Reshaping a minibinder against a Streptacidiphilus anti-sigma B factor antagonist

The surface this binder covered, on the anti-sigma B factor antagonist from Streptacidiphilus, was a patch of helices and adjoining loops where hydrophobic side chains lay among polar and charged ones. The structures were all computed rather than measured, so every effect on binding is a prediction too.

The target sequence was: MDDLPDREERAAGCSTELVGDDVLVYRLTGDLDMGAREALAFDVPLDALRAVVVDLADVTFFDSTALNALLRLRAAAIERQVTVHLAAPPANTARVLEITDAALLFPRHPSLASALKTLAAD

The 63-residue minibinder started as: SPDWDSTLERAPNGSGAYLQILESEDNVVFLLNAGDRQEYARVPASERERRIEEFRRRLAEAQ

Folding the sequences together gives this model.
């Protein structure tokens, strides 16, 4: 007999989209905690990209698991001269990024659309 | 410093309040989410034990 949780659990999710052949979008959803390792793999090759955008609009929880994954993605991207952008971090996610000083490491945008518009103008 | 560890503590009173504790080599970050109120602090790791008890008390008192 399976027990259901007392409240709805927000499973971590990740989808990808290639925009303009050289900008990769990761759309993250749900609770990005210790259970989110697979969603936070960020394993799409960075070759031929000029930028990655991580869309955080639908993230419901953000802790060190997600923070460390973003930092690892950034480190890999720097080696290939790829810029990693964050889009639409919810308020609690933005607070974690700010108080850990990680916010300074990523260009941030109020929405995915705004991030893509900025990158298209480059 | 690059890597953080984190712990989540939920309020024992069922209020839905929670305390995130993020730790690096040199610093500890406390983020208390108590409904309409968010309280936070970043302190040197040497102050962890004193400050964690303050935040745990606030978590237990959250409404």
């Amino acid at each position: 007999m399976d027990d259901l949780p007392d409240r709805e659990e927000r499973a971590a999710g990740c989808s990808t989209e290639l925009v303009g052949d050289d900008v990769l979008v990761y759309r993250l959803t749900g609770d990005l905690d210790m259970g989110a390792r697979e969603a936070l793999a960020f394993d799409v090759p960075l070759d031929a990209l000029r930028a990655v955008v991580v869309d955080l609009a639908d993230v419901t929880f953000f802790d060190s698991t997600a923070l460390n994954a973003l930092l690892r993605l950034r480190a890999a991207a720097i080696e290939r001269q790829v810029t990693v952008h964050l889009a639409a971090p919810p308020a609690n996610t933005a607070r974690v990024l700010e108080i850990t000083d990680a916010a300074l490491l990523f260009p941030r945008h109020p929405s995915l659309a705004s991030a893509l518009k900025t990158l298209a103008a480059d | 410093s690059p890597d953080w560890d984190s712990t989540l503590e939920r309020a024992p009173n069922g209020s839905g309040a929670y305390l995130q504790i993020l730790e690096s080599e040199d610093n500890v970050v406390f983020l208390l989410n108590a409904g309409d109120r968010q309280e936070y602090a970043r302190v040197p790791a040497s102050e962890r034990e004193r400050r964690i008890e303050e935040f745990r008390r606030r978590l237990a008192e959250a409404q």

The binder met this patch with a loop and four strands. Its loop and first two strands lay over target F61, F62, S64, L67, N68 and T100, while strands 3 and 4 covered target R95, V96, I99 and D101. Each round mutated the running best and was judged against it.

Round 1, D5T in strand 1, ranked higher and became the running best. Both aspartate and threonine only grazed target S64, so the contacts did not explain the gain. Threonine's preference for strands may have helped.

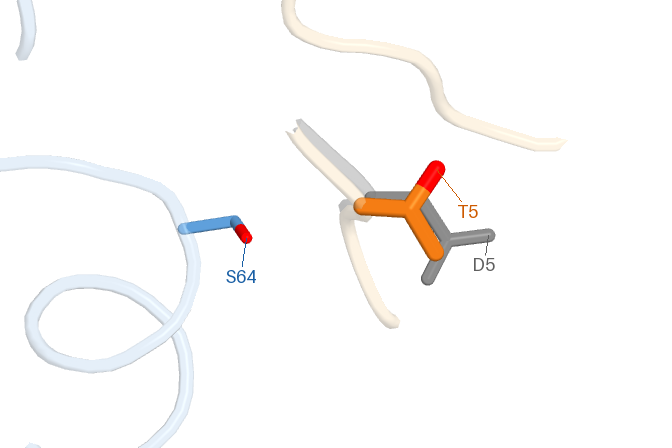
D5T near target S64, with the old side chain gray, the new one orange and the target blue. Only one of the repeated predictions is pictured each time, with dashes for its possible hydrogen bonds; the text goes by what most predictions agree on, which may be fewer bonds.

Round 2 tried R42I in strand 4, and the modelled interaction got far weaker. The arginine had rested against target I99, hydrogen-bonded to its backbone and formed a salt bridge with target D101. Isoleucine's side chain can make neither polar bond, which may be why the binder could not be placed reliably.

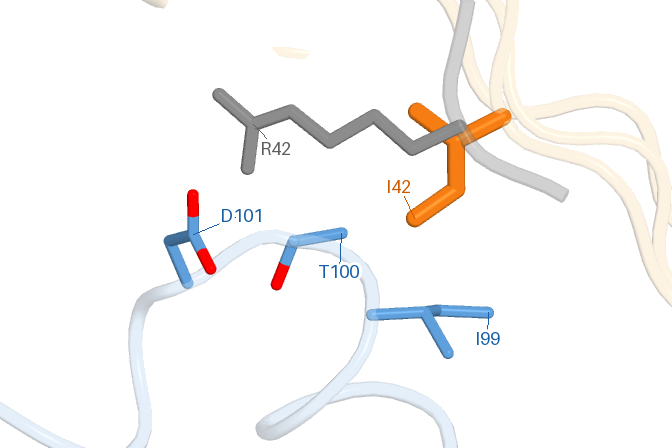
R42I with target I99, T100 and D101.

In round 3, W4K/A41M was predicted to be severely damaging. The binder's loop residue W4 had lain against target S64, L67 and T100, its backbone bonded to N68, while binder A41 in strand 4 only brushed target I99. No dependable pose emerged. Losing the large ring seemed the likelier cause, but the mutations were not separated.

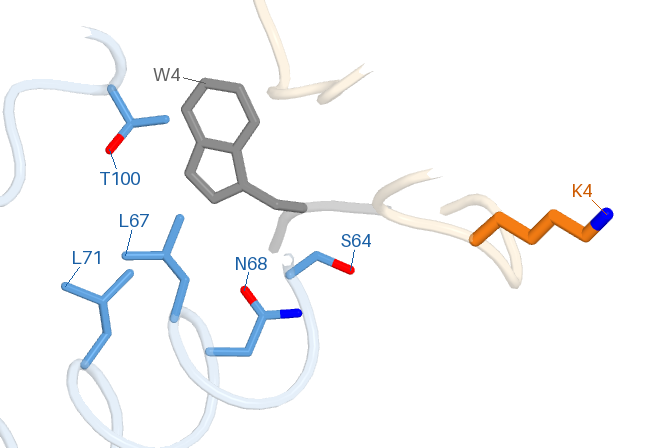
W4K laid onto the earlier pose, with target S64, L67, N68, L71 and T100.

Round 4, S6V in strand 1, ranked lower. Serine had hydrogen-bonded to both the backbone and side chain of target S64, whereas valine, lacking a hydroxyl, merely skimmed S64 and N68. The binder shifted, finding new contacts with target M34, T100 and L105, but its W4 let go of target L67 and N68, and its L8 left target F61. The serine probably helped hold the binder in register.

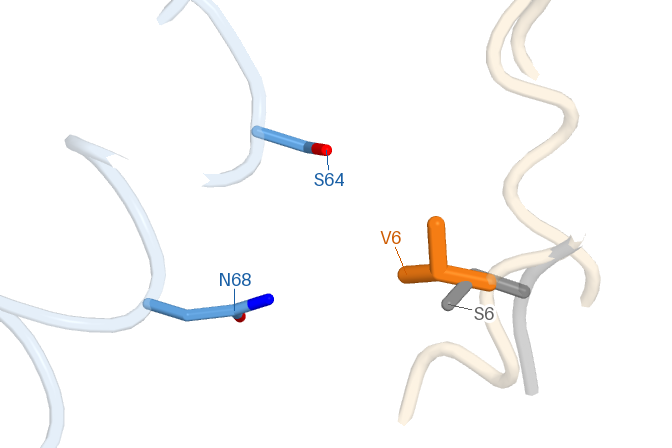
S6V with target S64 and N68, the old binder laid onto the new pose.

With L22K in round 5, the modelled interaction became much weaker. This strand 2 leucine had sat against target S64, and the lysine variant had no convincing placement. A charge was probably costly to bury so near the target's hydrophobic side chains.

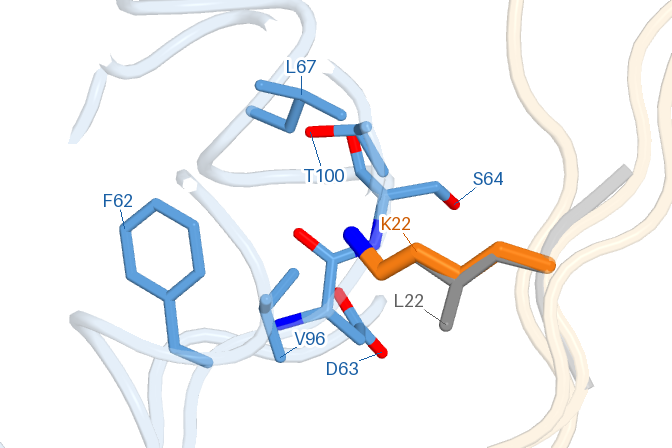
L22K laid onto the earlier pose, with target F62, D63, S64, L67, V96 and T100.

Round 6 made R42A, which ranked far lower. Alanine's methyl group could not replace the bonds to target D101 and the I99 backbone, and the pose became uncertain. Since a small residue had failed as well, isoleucine's branched shape was unlikely to be the whole problem in round 2.

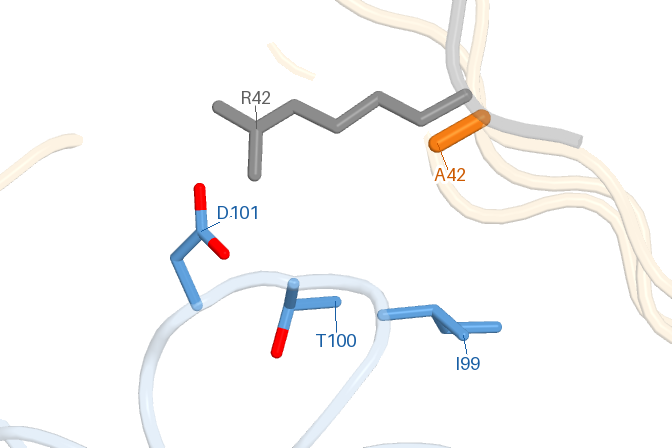
R42A with target I99, T100 and D101.

Round 7 brought W4F, predicted to be strongly damaging. Phenylalanine kept the packing with target L67 and T100 and the backbone bond to N68, and traded S64 for L71. So modest a change in contacts did not explain so large a drop. Perhaps tryptophan's broader ring filled this surface more completely.

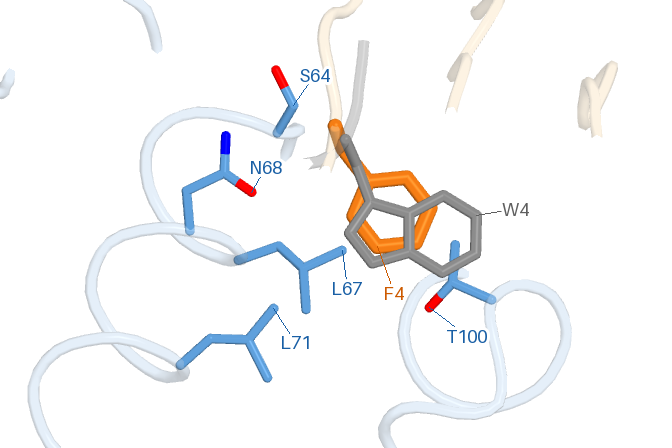
W4F with target S64, L67, N68, L71 and T100.

In round 8, P2A in the same loop was predicted to be tolerated, ranking about level. Proline had made no lasting contact, and alanine came only lightly against target N68 and L71, apparently too little to matter. The running best kept its proline.

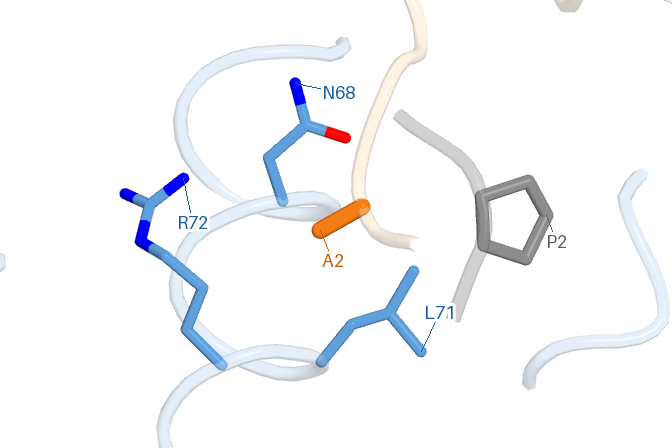
P2A with target N68, L71 and R72.

Round 9 put L31W into strand 3, and the design ranked much lower. Leucine had nestled among target R95, V96 and I99, but with tryptophan no trustworthy pose was found. The bulky ring may not have fitted against this helix.

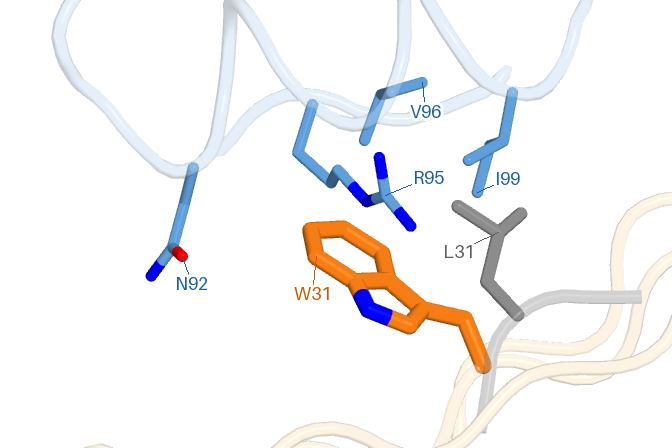
L31W with target N92, R95, V96 and I99.

Round 10 combined D3H/V29A, and the modelled interaction got stronger. In the binder's loop, aspartate had hardly reached target N68, whereas histidine hydrogen-bonded to it. In strand 3, the smaller alanine preserved valine's packing with target I99. The new bond was a plausible contributor, though neither mutation was tested alone. Both were carried forward.

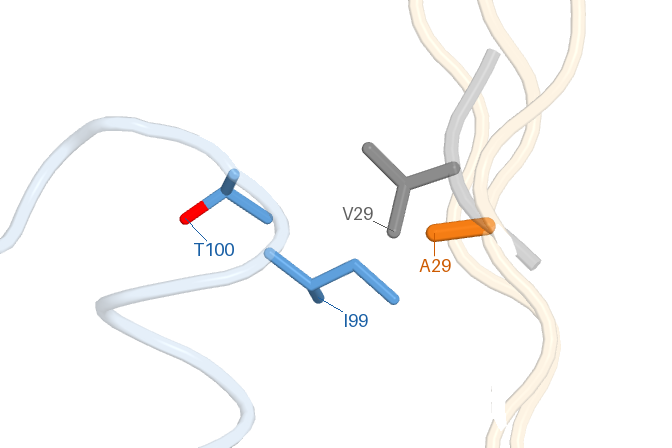
V29A with target I99 and T100.

A45R, in round 11, left the ranking essentially unchanged. Neither residue at this loop position held a contact with the target. Elsewhere, binder N33 gained a hydrogen bond to target N92, while binder L22 and L31 lost packing, so the effects may have cancelled. The mutation was not kept.

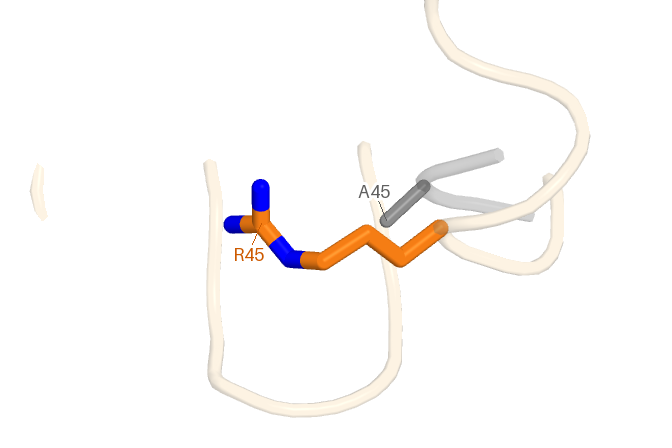
A45R, with no target residue close enough to draw.

Round 12, E61A in the binder's helix, was predicted to be tolerated, with no clear gain. Neither glutamate nor alanine engaged the target, which fitted that result, and the running best stood.

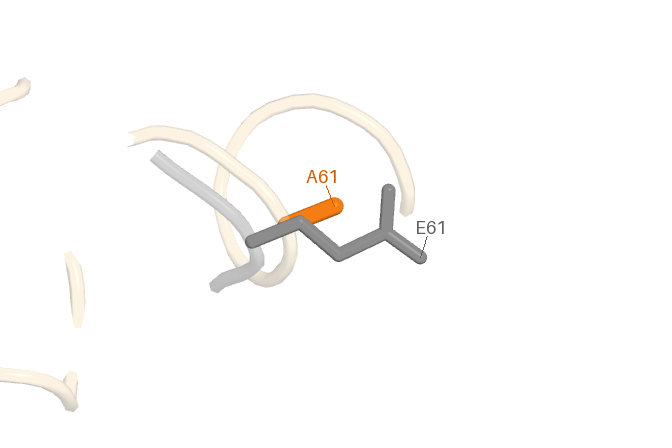
E61A, with no target residue in drawing range.

Round 13 paired Q20I/R42Q and ranked far lower. Binder Q20 in strand 2 had leaned on target F61 and hydrogen-bonded to the backbone of F62. Isoleucine removed that bonding group, while glutamine at binder position 42 removed the charge facing target D101. The pose was unresolved, and either mutation or both could have been responsible.

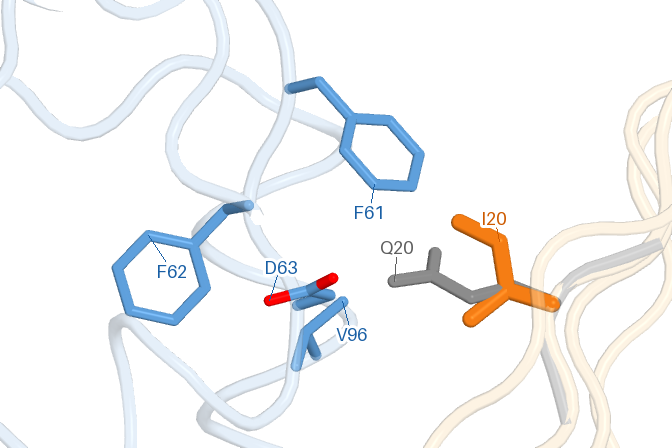
Q20I laid onto the earlier pose, with target F61, F62, D63 and V96.

In round 14, N27V in strand 3 was predicted to be advantageous and joined the running best. Neither side chain made a steady target contact. However, binder L22 moved its packing from target S64 to T100, and binder Q38 gained hydrogen bonds to target N92 and R95, although binder L31 lost target V96 and I99. Valine suits strands and may have acted indirectly, by adjusting the sheet.

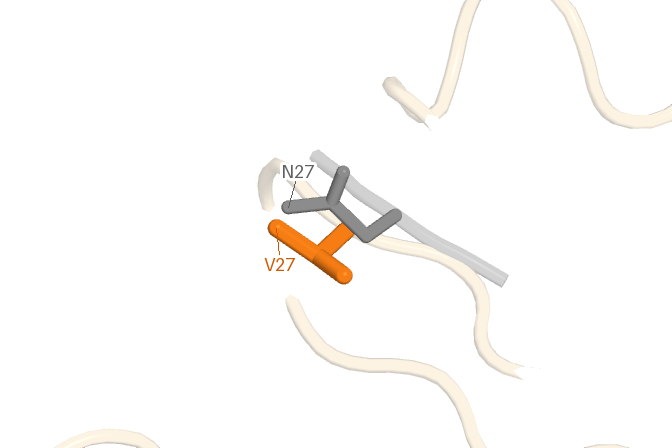
N27V, with no target residue near enough to show.

Round 15 placed R51T in the binder's helix, and it ranked higher and was retained. The position stayed out of the interface. Binder Q38 gained packing with target R95, and binder R42 lost a hydrogen bond to the backbone of target T100. These small changes left the gain largely unexplained.

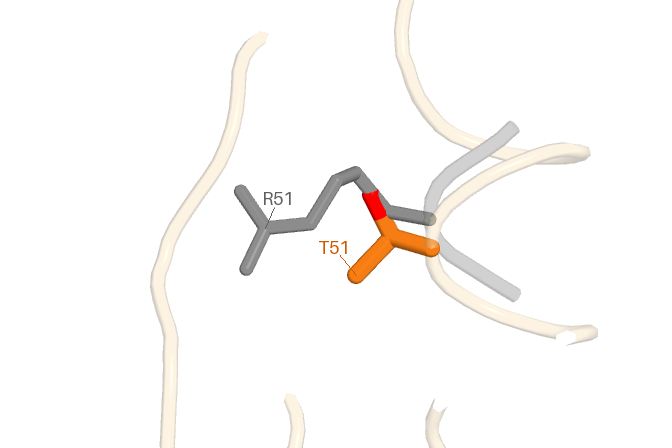
R51T, with no target residue close enough to draw.

With R42V in round 16, the modelled interaction got far weaker. Arginine had been packed against target D101, salt-bridged to it and bonded to the I99 backbone, while valine offered only packing with I99. The binder shifted, parting its S1, Y18 and L22 from target L71, N92 and V96, respectively. That suggested arginine helped anchor the wider pose.

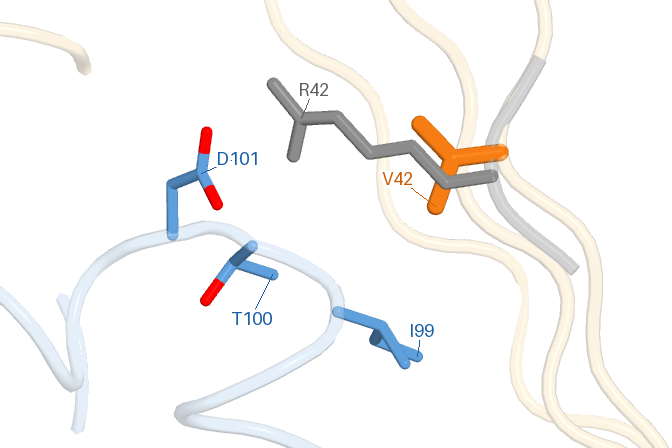
R42V with target I99, T100 and D101.

Round 17, R42L, was predicted to be highly damaging. Leucine lay against target I99 but made none of arginine's polar bonds. Binder L31 regained target V96 and I99, binder L22 exchanged target V96 and T100 for S64, and binder Q38 lost its bond to target R95. Hydrophobic contact apparently could not stand in for arginine's charge and hydrogen bonding.

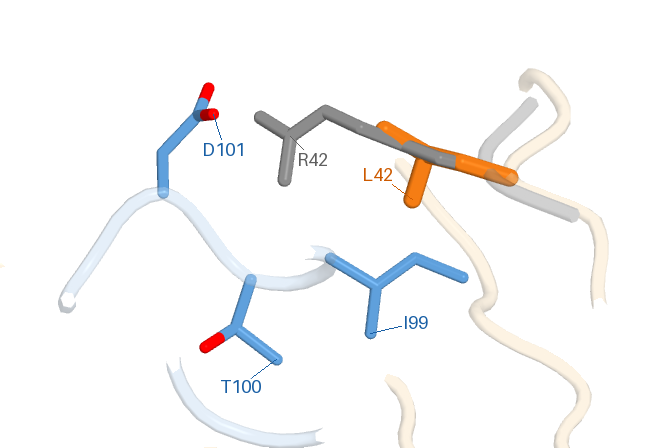
R42L with target I99, T100 and D101.

The overall best was the design from round 15, carrying D3H/D5T/N27V/V29A/R51T. It ranked far higher than the start, and its interface was predicted with confidence.

Its sequence was: SPHWTSTLERAPNGSGAYLQILESEDVVAFLLNAGDRQEYARVPASERERTIEEFRRRLAEAQ

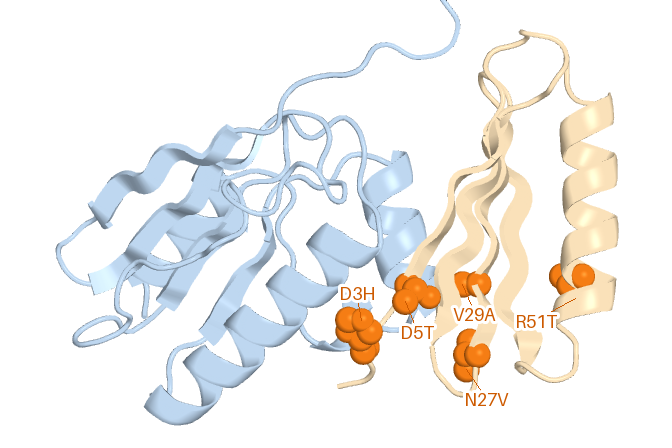
The final complex, with the target pale blue, the binder pale orange and side chains that differ from the start as orange spheres.

So what did this target want from a binder? The predictions most consistently favored arginine at binder position 42, pairing with target D101 and bonding to the I99 backbone. They also favored tryptophan at position 4 over target L67 and T100, serine at 6 to bond with target S64, and medium-sized hydrophobic leucines at 22 and 31 against the target helix running through R95 to T100.

In the final model, binder L8 and Q20 covered target F61, binder A29 and Y40 covered target I99, and the polar groups of binder Y18, N33, Q38 and Y40 bonded to target N92 or R95, though none of these was mutated alone. Threonine at binder positions 5 and 51 and valine at 27 were favored despite little or no direct contact, and H3 and A29 were favored as a pair. The predictions argued against neutral replacements for binder R42, a smaller ring at 4, valine in place of the hydroxyl-bearing serine at 6, a positive charge at 22 and a bulky ring at 31.